# A nanobody against a Capnocytophaga lipocalin-like protein

Our target was the lipocalin-like domain-containing protein from Capnocytophaga.

Target sequence: MKKIFLFVVALVGIISCSKSSDDKGNNGTENIDTQETTTYSPPDWIIGTWKGEYVSYVFEKDRFCVKPKIGLRNCSTTKGYAKGVVQKRIDANNYFIKMQLVENTTTVIGGTFRKISDTQIGWLNPNGEVEETYTKE

Starting nanobody, numbered sequentially along the chain: QWQLVESGGGLVQAGGSLRLSCTASGFTVSDADMGWYRQTAGNEREWVAFIYSNGNTYYADSVKGRFTISRDNAKNTVYLQMNSLKPEDTAVYYCAALGIINLRVYSYWGQGTPVTVSS

The two are predicted to dock like this:
């Protein structure tokens, strides 16, 4: 005995679905996303390996990896990962990305990164301030 | 503040066994990803075993089949059962925990417990 209230649920669903398709037509480094997307599109300035106190972040052209000082390295394209990333090119100097680990589905890692120089990026706290810096290897 | 205290190290003959303990305070061990590392003089810390919050376990090739990581939530403690010990297992053993707050990764270490395996 299941009753489906299609009318009310469909209106909410339609609004949610209409936003997802337009942000990825451009592959240029100058593009800014209006919303979060699931296609990995890192800006050129973040490509590399960035070492911090507790973790290293690795931005390759086709995958994002996190290498904590303890635990195993996890990559968006590593065997056992079913999910990619959630990311947003906020502006020319700020990039948001997070990755959900397949083995630990409750674990989400990443954040908003800010370009500081050719050799340093910052990780932003919720107030938008650089809380930790990472140095390019 | 998270704290990790190791115990159970000591001197043991080759072929013997030891159980290391790591008691946590400031957090619940079943909510954290935790592991064991070991270090010999002049070398970097070497990963030994890891237990994720979901209970999955992983081991370095050099210890597979001989070492078992486990946890006891009632005692808030993670264990490393070390069997069939070899002289090359001689090291200081460190407990480590991975924390995540607001997407940011933190690493915490205990003080270490020395293990010596005599031939």
């Amino acid at each position: 005995m299941k009753k489906i209230f299609l009318f009310v649920v469909a209106l909410v669903g339609i609004i949610s679905c209409s936003k997802s398709s337009d942000d990825k037509g451009n592959n240029g480094t100058e593009n800014i996303d209006t919303q979060e997307t699931t296609t990995y599109s890192p800006p050129d300035w973040i490509i590399g390996t960035w070492k911090g106190e507790y973790v290293s972040y690795v931005f390759e052209k086709d995958r994002f990896c996190v290498k904590p000082k303890i635990g195993l390295r996890n990559c968006s394209t590593t065997k056992g990962y079913a999910k990619g990333v959630v990311q947003k090119r906020i502006d020319a100097n700020n990039y948001f990305i997070k990755m959900q680990l397949v083995e630990n589905t409750t674990t989400v890692i990443g954040g908003t990164f800010r370009k500081i120089s050719d050799t340093q990026i910052g990780w932003l706290n919720p107030n938008g301030e650089v809380e930790e810096t990472y140095t390019k290897e | 503040q998270w704290q990790l205290v190791e115990s159970g190290g000591g001197l043991v003959q080759a072929g013997g066994s030891l159980r290391l303990s790591c008691t946590a305070s400031g957090f619940t061990v079943s909510d954290a990803d935790m592991g064991w590392y070991r270090q010999t003089a002049g070398n970097e810390r070497e990963w030994v075993a890891f237990i994720y919050s979901n209970g999955n376990t992983y081991y370095a090739d050099s210890v597979k089949g001989r070492f078992t990581i486990s946890r006891d939530n009632a005692k808030n403690t993670v264990y490393l059962q070390m069997n069939s010990l070899k002289p090359e297992d001689t090291a200081v053993y460190y407990c480590a925990a991975l924390g995540i707050i607001n997407l940011r990764v933190y690493s915490y270490w205990g003080q270490g417990t020395p293990v010596t395996v005599s031939s």

Every structure and every effect on binding here was computed, not measured.

## The middle of CDR3

The first candidate was Y52E+L103D. Predicted affinity for the target worsened relative to the starting design, our initial reference. The binder's Leu103 had rested against target Val108, Ile109 and Gly110, with a backbone hydrogen bond to Gly110, while its Tyr52, in CDR2, only grazed target Leu72. The variant could not be placed reliably. A charge probably suited that hydrophobic stretch poorly, although either mutation could have contributed.

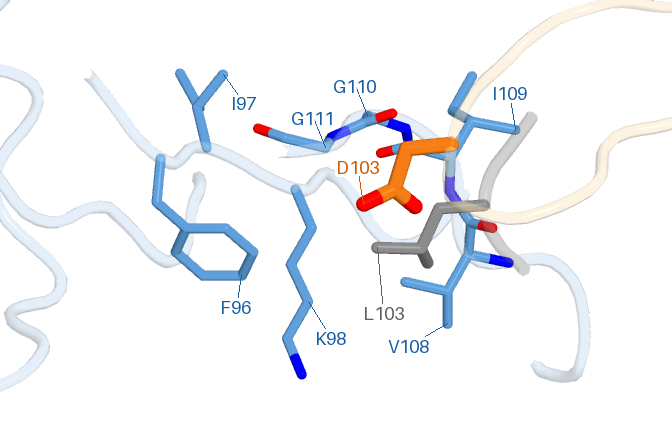
L103D overlaid on the earlier pose near target Val108, Ile109 and Gly110, with the old side chain gray, the new one orange and target residues blue. In every panel, a dashed line is a polar contact in that particular model; the text goes by what most predictions agree on, which may be fewer bonds.

Given A96L+L103V, the variant was expected to fall short of the reference in binding. The binder's Ala96 had sat against target Ile70, and no dependable pose emerged afterward. Leucine may have crowded that spot, or valine may have been too short at 103.

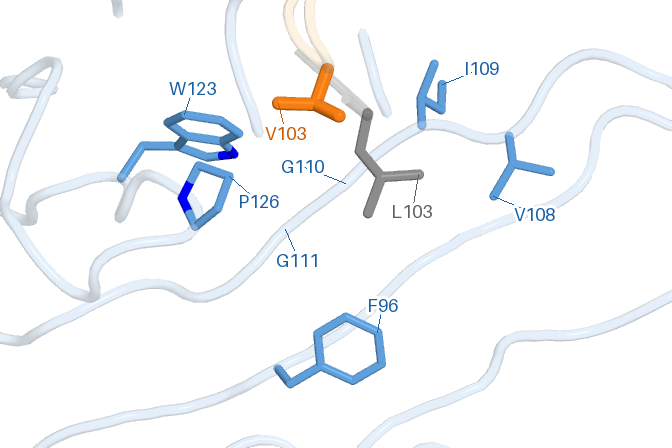
L103V overlaid on the earlier pose, beside target Val108, Ile109 and Gly110.

Here's what L103W did to this binder: it lowered predicted affinity. The leucine's fit along target residues 108 to 110 gave way to an uncertain pose. With just one mutation involved, we could infer that hydrophobicity was not enough here, and that size or shape mattered too.

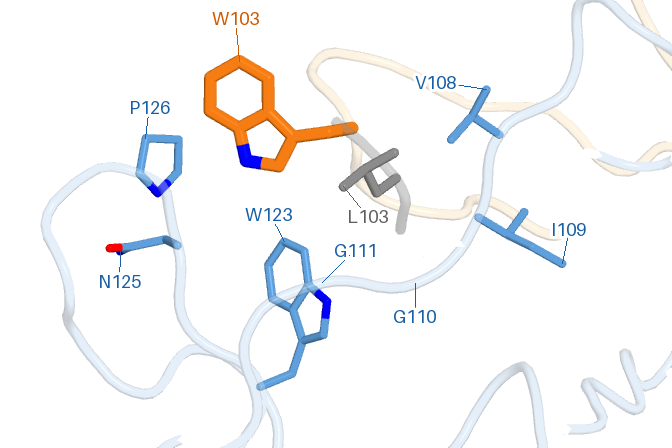
L103W overlaid on the earlier pose, near target Ile109, Gly110 and Trp123.

The predicted binding outcome for L103G+Y106R, compared with the reference, was a loss. Glycine removed the side chain at binder position 103, and arginine replaced a ring that had leaned on target Tyr54. With no trustworthy pose, the two effects could not be separated.

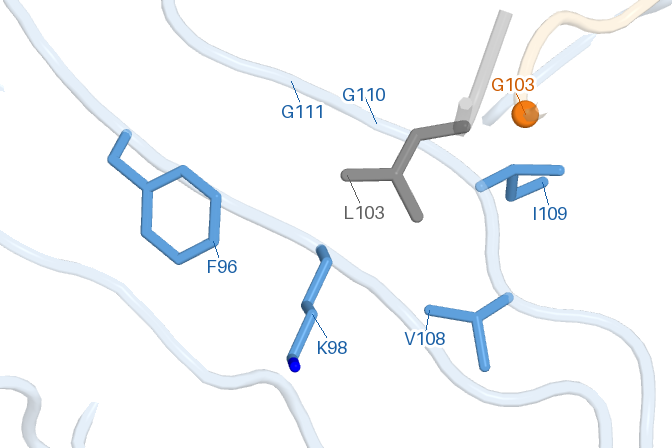
L103G overlaid on the earlier pose, alongside target Val108, Ile109 and Gly110.

Next came V105N. Computed affinity worsened. The binder's Val105 had nestled against target Val55 and Ile109, and the variant's placement was unresolved. A polar amide was presumably a poor partner for those two hydrocarbon side chains.

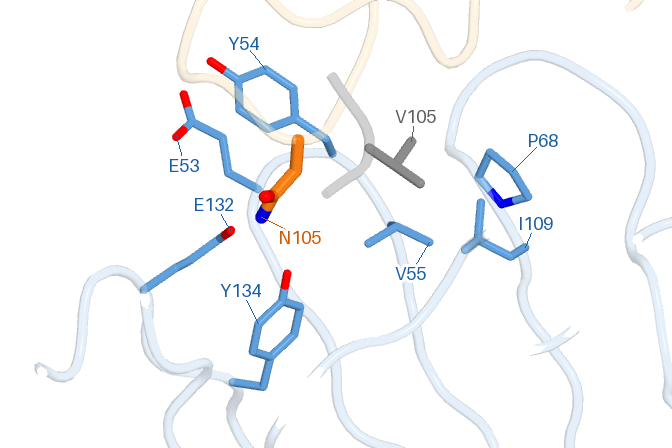
V105N overlaid on the earlier pose, near target Tyr54, Val55 and Ile109.

With I100V, the candidate was expected to surpass the reference in binding. The binder's Ile100 had touched target Thr107 and Ile109, whereas valine, one carbon smaller, kept only Thr107. The contacts did not explain the gain. I100V was carried forward into a new reference.

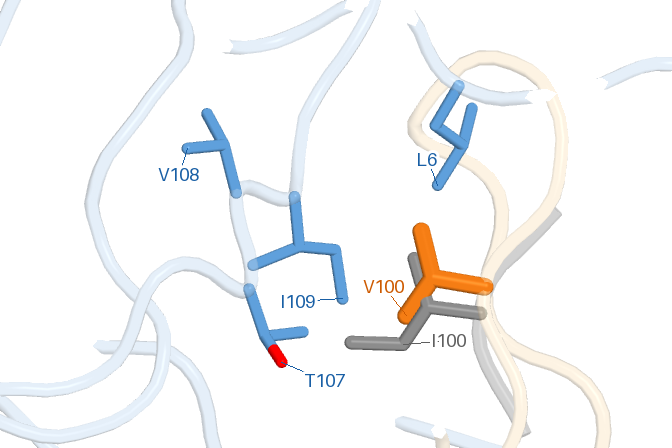
I100V beside target Thr107, Val108 and Ile109.

## Across the three CDRs

Here's what D33T+F50I did: it raised predicted affinity. In CDR1, Asp33 had skimmed target Leu101 and Thr107, and threonine stayed just as peripheral, near target Ile70, Gly71 and Leu101. In CDR2, Phe50 had met target Ile70 and Gly71, while isoleucine kept only Gly71.

Nearby, binder Tyr52 gained contact with target Leu101, and binder Asn54 with target Thr105. Less bulk or one less charge may have let CDR2 settle closer, but neither mutation was tried alone. Both entered the reference.

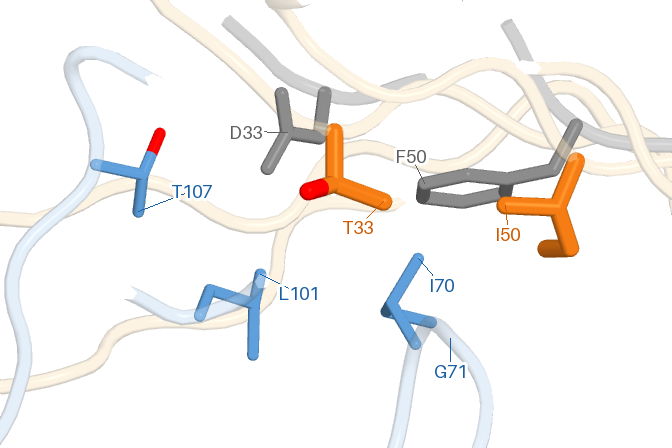
D33T+F50I with target Ile70, Gly71, Leu101 and Thr107.

For Y106R, the modelled binding outcome against this reference was a large loss. The new CDR3 arginine kept the tyrosine's contact with target Tyr54 and added a salt bridge to target Glu132. But the pose moved. The binder's framework Tyr37 lost its hydrogen bond to the backbone of target Lys69, and binder Tyr52 and Leu103 parted from target Leu101 and Lys98, respectively. The charge pair apparently could not repay those losses.

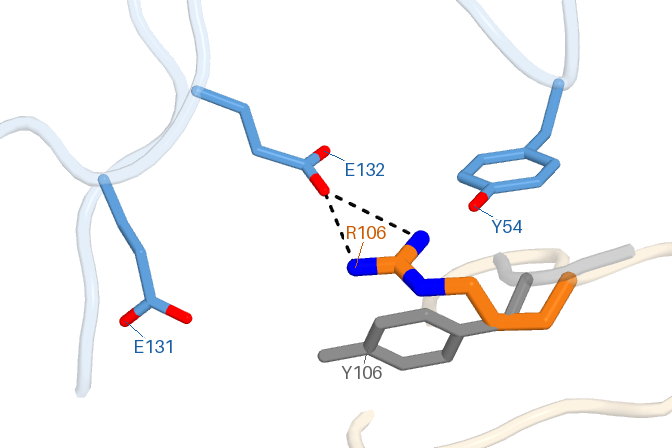
Y106R beside target Tyr54, Glu131 and Glu132.

Then we had I50H+R104S. Predicted affinity worsened sharply. In CDR3, Arg104 had lain against target Trp123 and formed salt bridges with target Glu131 and Glu132, while binder Ile50 had touched target Gly71. No reliable pose remained. Serine lacked both the reach and the charge for that acidic patch, a plausible cause, though the more polar histidine may also have hurt.

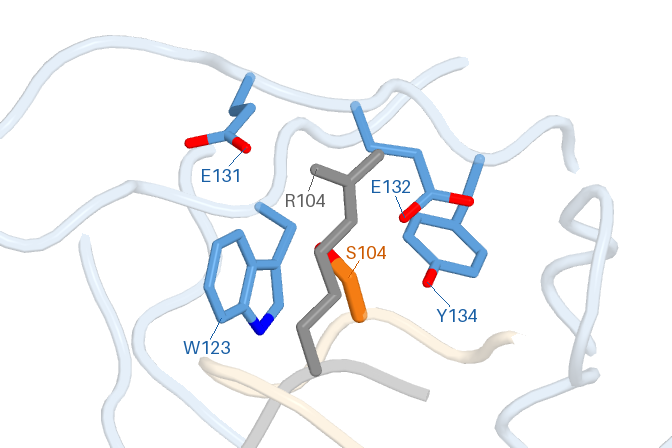
R104S overlaid on the earlier pose, near target Trp123, Glu131 and Glu132.

Given S53I, the variant was expected to bind less well than the reference. Ser53, in CDR2, had made a hydrogen bond to the backbone of target Thr106. Isoleucine rested on target Asn104 instead, and binder Asn54 lost touch with target Thr105. This polar loop seemed to prefer a small hydroxyl to hydrophobic bulk.

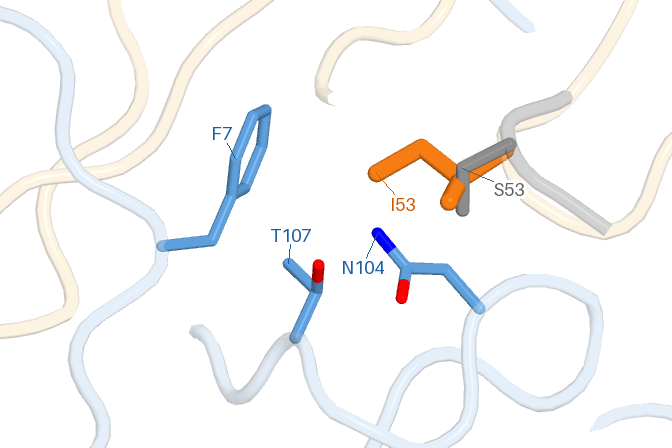
S53I near target Asn104 and Thr107, with the old binder overlaid on the new pose.

Here's what Y52N+V105A did: it greatly lowered computed affinity. Binder Tyr52 had hydrogen-bonded to the backbone of target Leu72 and covered target Leu101 and Val102; asparagine met target Glu103 instead. Alanine at 105 kept target Val55 and Ile109 but no longer reached Tyr54.

The binder shifted, bringing its Arg45 onto target Ile70, while its Tyr37 lost hydrogen bonds to target Lys69 and Gly71 and its Ile50 left Gly71. The smaller side chains probably braced the interface less well.

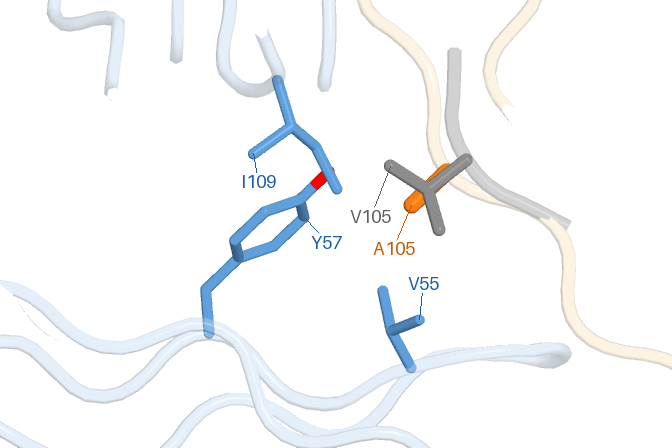
V105A near target Val55, Tyr57 and Ile109, with the old binder overlaid on the new pose.

The predicted binding outcome for L103G+V105A was a heavy loss against the reference. By now, binder Leu103 reached target Phe96, Lys98 and the whole run from Val108 to Gly111. Trimming it together with binder Val105 left no credible pose, likely because so much nonpolar contact around target Ile109 was removed.

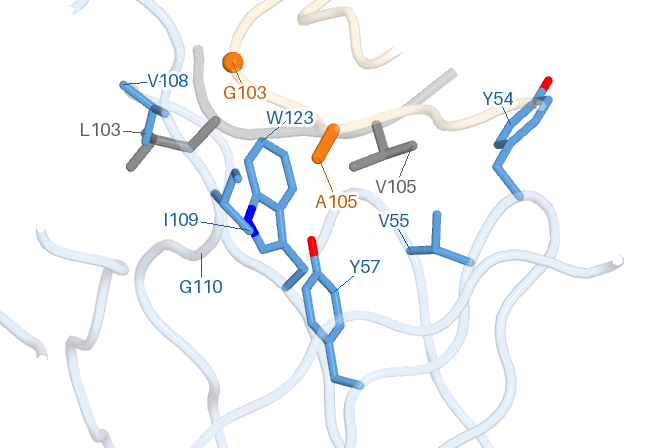
L103G+V105A with target Tyr54, Val55, Val108 and Ile109.

On to Y52I+L103I. Modelled affinity fell steeply, and the binder's position became uncertain. Isoleucine at 52 had no hydroxyl to offer the backbone of target Leu72. At 103 it kept leucine's size but branched closer to the main chain, perhaps disturbing the fit against target Gly110. Either change could have been responsible.

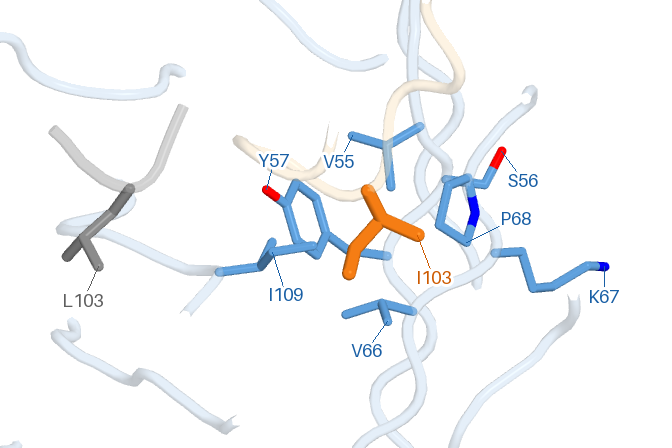
L103I overlaid on the earlier pose, with target Val55, Tyr57, Pro68 and Ile109.

Given Y52H+Y106F, the candidate was expected to fall far short of the reference in binding. Binder Phe106 still leaned on target Tyr54, but binder His52 kept only target Val102, giving up Leu101 and the bond to Leu72. As the pose slid, binder Tyr37 traded its hydrogen bonds to target Lys69 and Gly71 for simple contact with Gly71, which binder Ile50 no longer touched. This pointed toward position 52, without clearing Y106F.

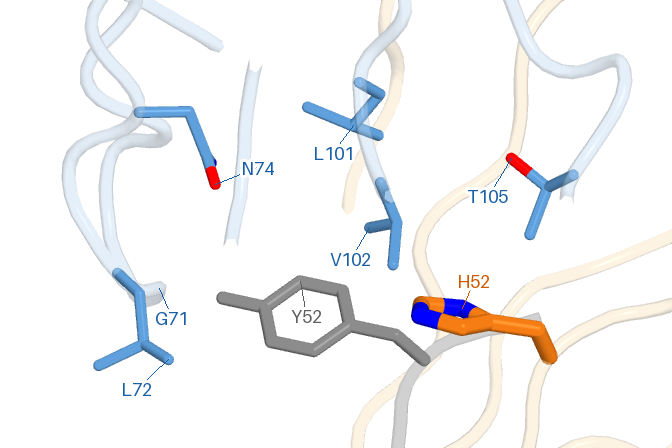
Y52H beside target Leu72, Leu101 and Val102.

## Along CDR3 and over to CDR2

Here's what G99R+Y106R did to the binder: it raised predicted affinity. Binder Arg106 retained contact with target Tyr54 and formed salt bridges with target Glu131 and Glu132. Meanwhile, binder Leu103 lost target Lys98 and its backbone bond to Gly110, and binder Arg104 moved off target Glu132.

Remember that Y106R alone had fared badly on this same reference. Adding G99R therefore made the difference, yet neither glycine nor arginine at 99 held a lasting target contact. Its influence may have been indirect, through loop shape or overall charge; the contacts left that open. Both mutations were carried forward.

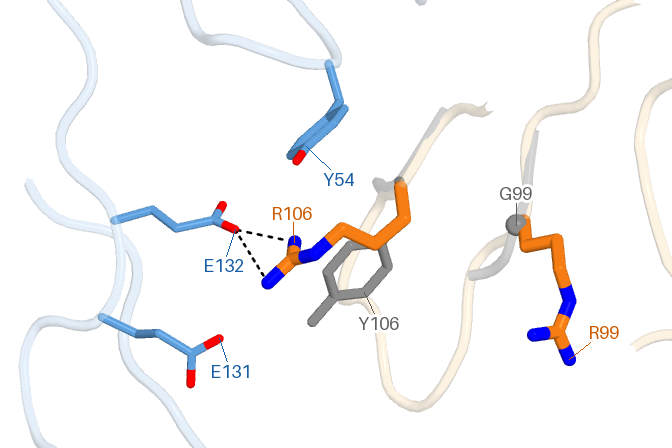
G99R+Y106R with target Tyr54, Glu131 and Glu132.

Against the updated reference, the computed binding outcome for L98A+L103M was a large loss. Binder Leu98 had spanned target Pro68 and Ile70, but alanine reached only Ile70. Methionine at 103 kept target Val108 and Ile109 and restored the backbone bond to Gly110, yet no longer packed against Gly110 or Gly111.

Elsewhere, binder Ile50 gained target Leu72, and binder Arg104 regained its bridge to target Glu132. However, the binder's Tyr52, Ser53 and Arg106 lost their respective links to target Leu101, Thr105 and Glu131. Poorer packing plausibly outweighed the recovered bonds.

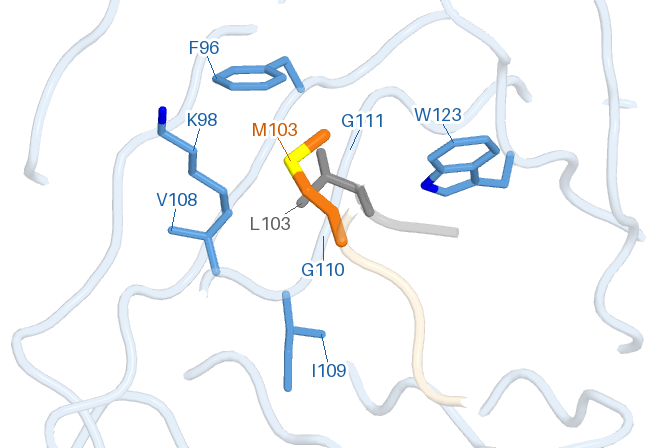
L103M beside target Val108, Ile109, Gly110 and Gly111.

Then came R104P. Predicted affinity worsened greatly. Binder Arg104 had rested on target Trp123 and paired with target Glu131, and the proline variant had no convincing pose. Proline removed the charge and constrained the backbone, and either could have unsettled CDR3.

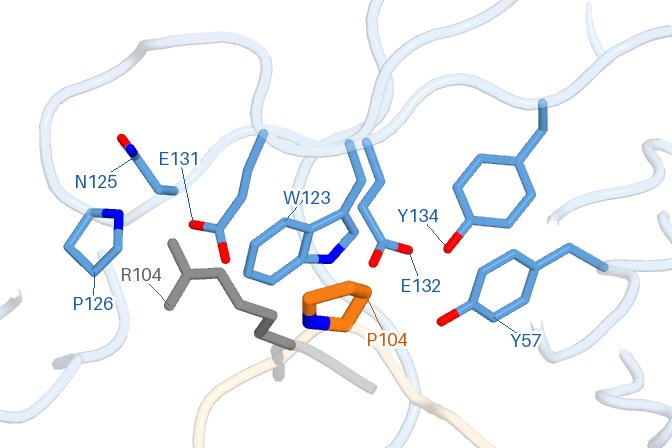
R104P near target Trp123, Glu131 and Glu132.

With Y52F+S53A, the variant was expected to bind far more weakly than the reference. Each mutation removed a CDR2 hydroxyl. Phe52 met target Glu103 in place of Leu72, Leu101 and Val102, and Ala53 lost the serine's hydrogen bond, by then to target Thr105.

Binder Leu103 and Arg104 recovered bonds to target Gly110 and Glu132, but binder Val105 left target Tyr54, and binder Arg106 lost its bridge to target Glu131. One or both hydroxyls probably helped hold the loop in place.

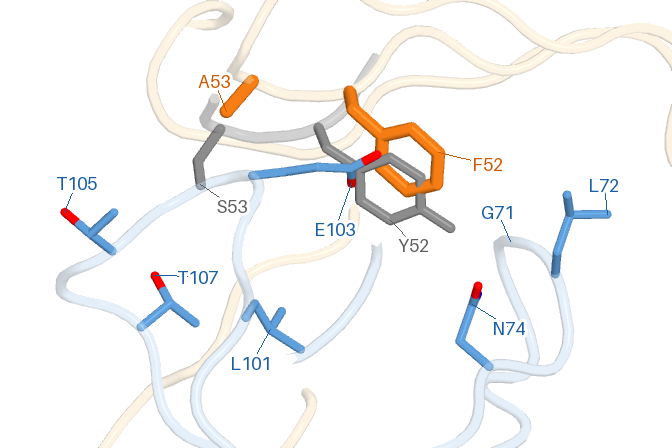
Y52F+S53A with target Leu72, Leu101, Glu103 and Thr105.

## The whole interface

The best design overall carried D33T+F50I+G99R+I100V+Y106R. Its interface was modelled with confidence, and it was predicted to bind far better than the start.

Final sequence: QWQLVESGGGLVQAGGSLRLSCTASGFTVSDATMGWYRQTAGNEREWVAIIYSNGNTYYADSVKGRFTISRDNAKNTVYLQMNSLKPEDTAVYYCAALRVINLRVRSYWGQGTPVTVSS

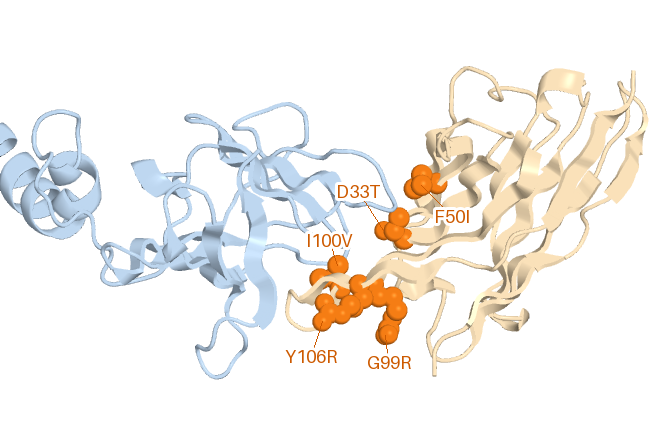
The final complex, with the target pale blue, the binder pale orange and side chains that differ from the start as orange spheres.

So what did this target want from a binder? The predictions favored medium-sized aliphatic side chains around target Ile109, supplied by binder Val100, Leu103 and Val105. Every candidate that replaced Leu103 or Val105 lost ground, although only L103W and V105N were tried alone. The target's stretch from Pro68 to Leu72 was held by binder Ile50, Tyr58, Ala96 and Leu98, together with framework Tyr37, Trp47 and Trp109.

In CDR2, the predictions favored the hydrogen-bonding Tyr52 and Ser53. Opposite target Trp123, Glu131 and Glu132, they favored long, positive side chains: binder Arg104, and Arg106 only when accompanied by Arg99.

They argued against charge, extra bulk or truncation at binder position 103, a polar residue at 105, removing the arginine at 104, and stripping the CDR2 hydroxyls. They also gave reason to distrust a new salt bridge when it came with a shifted pose.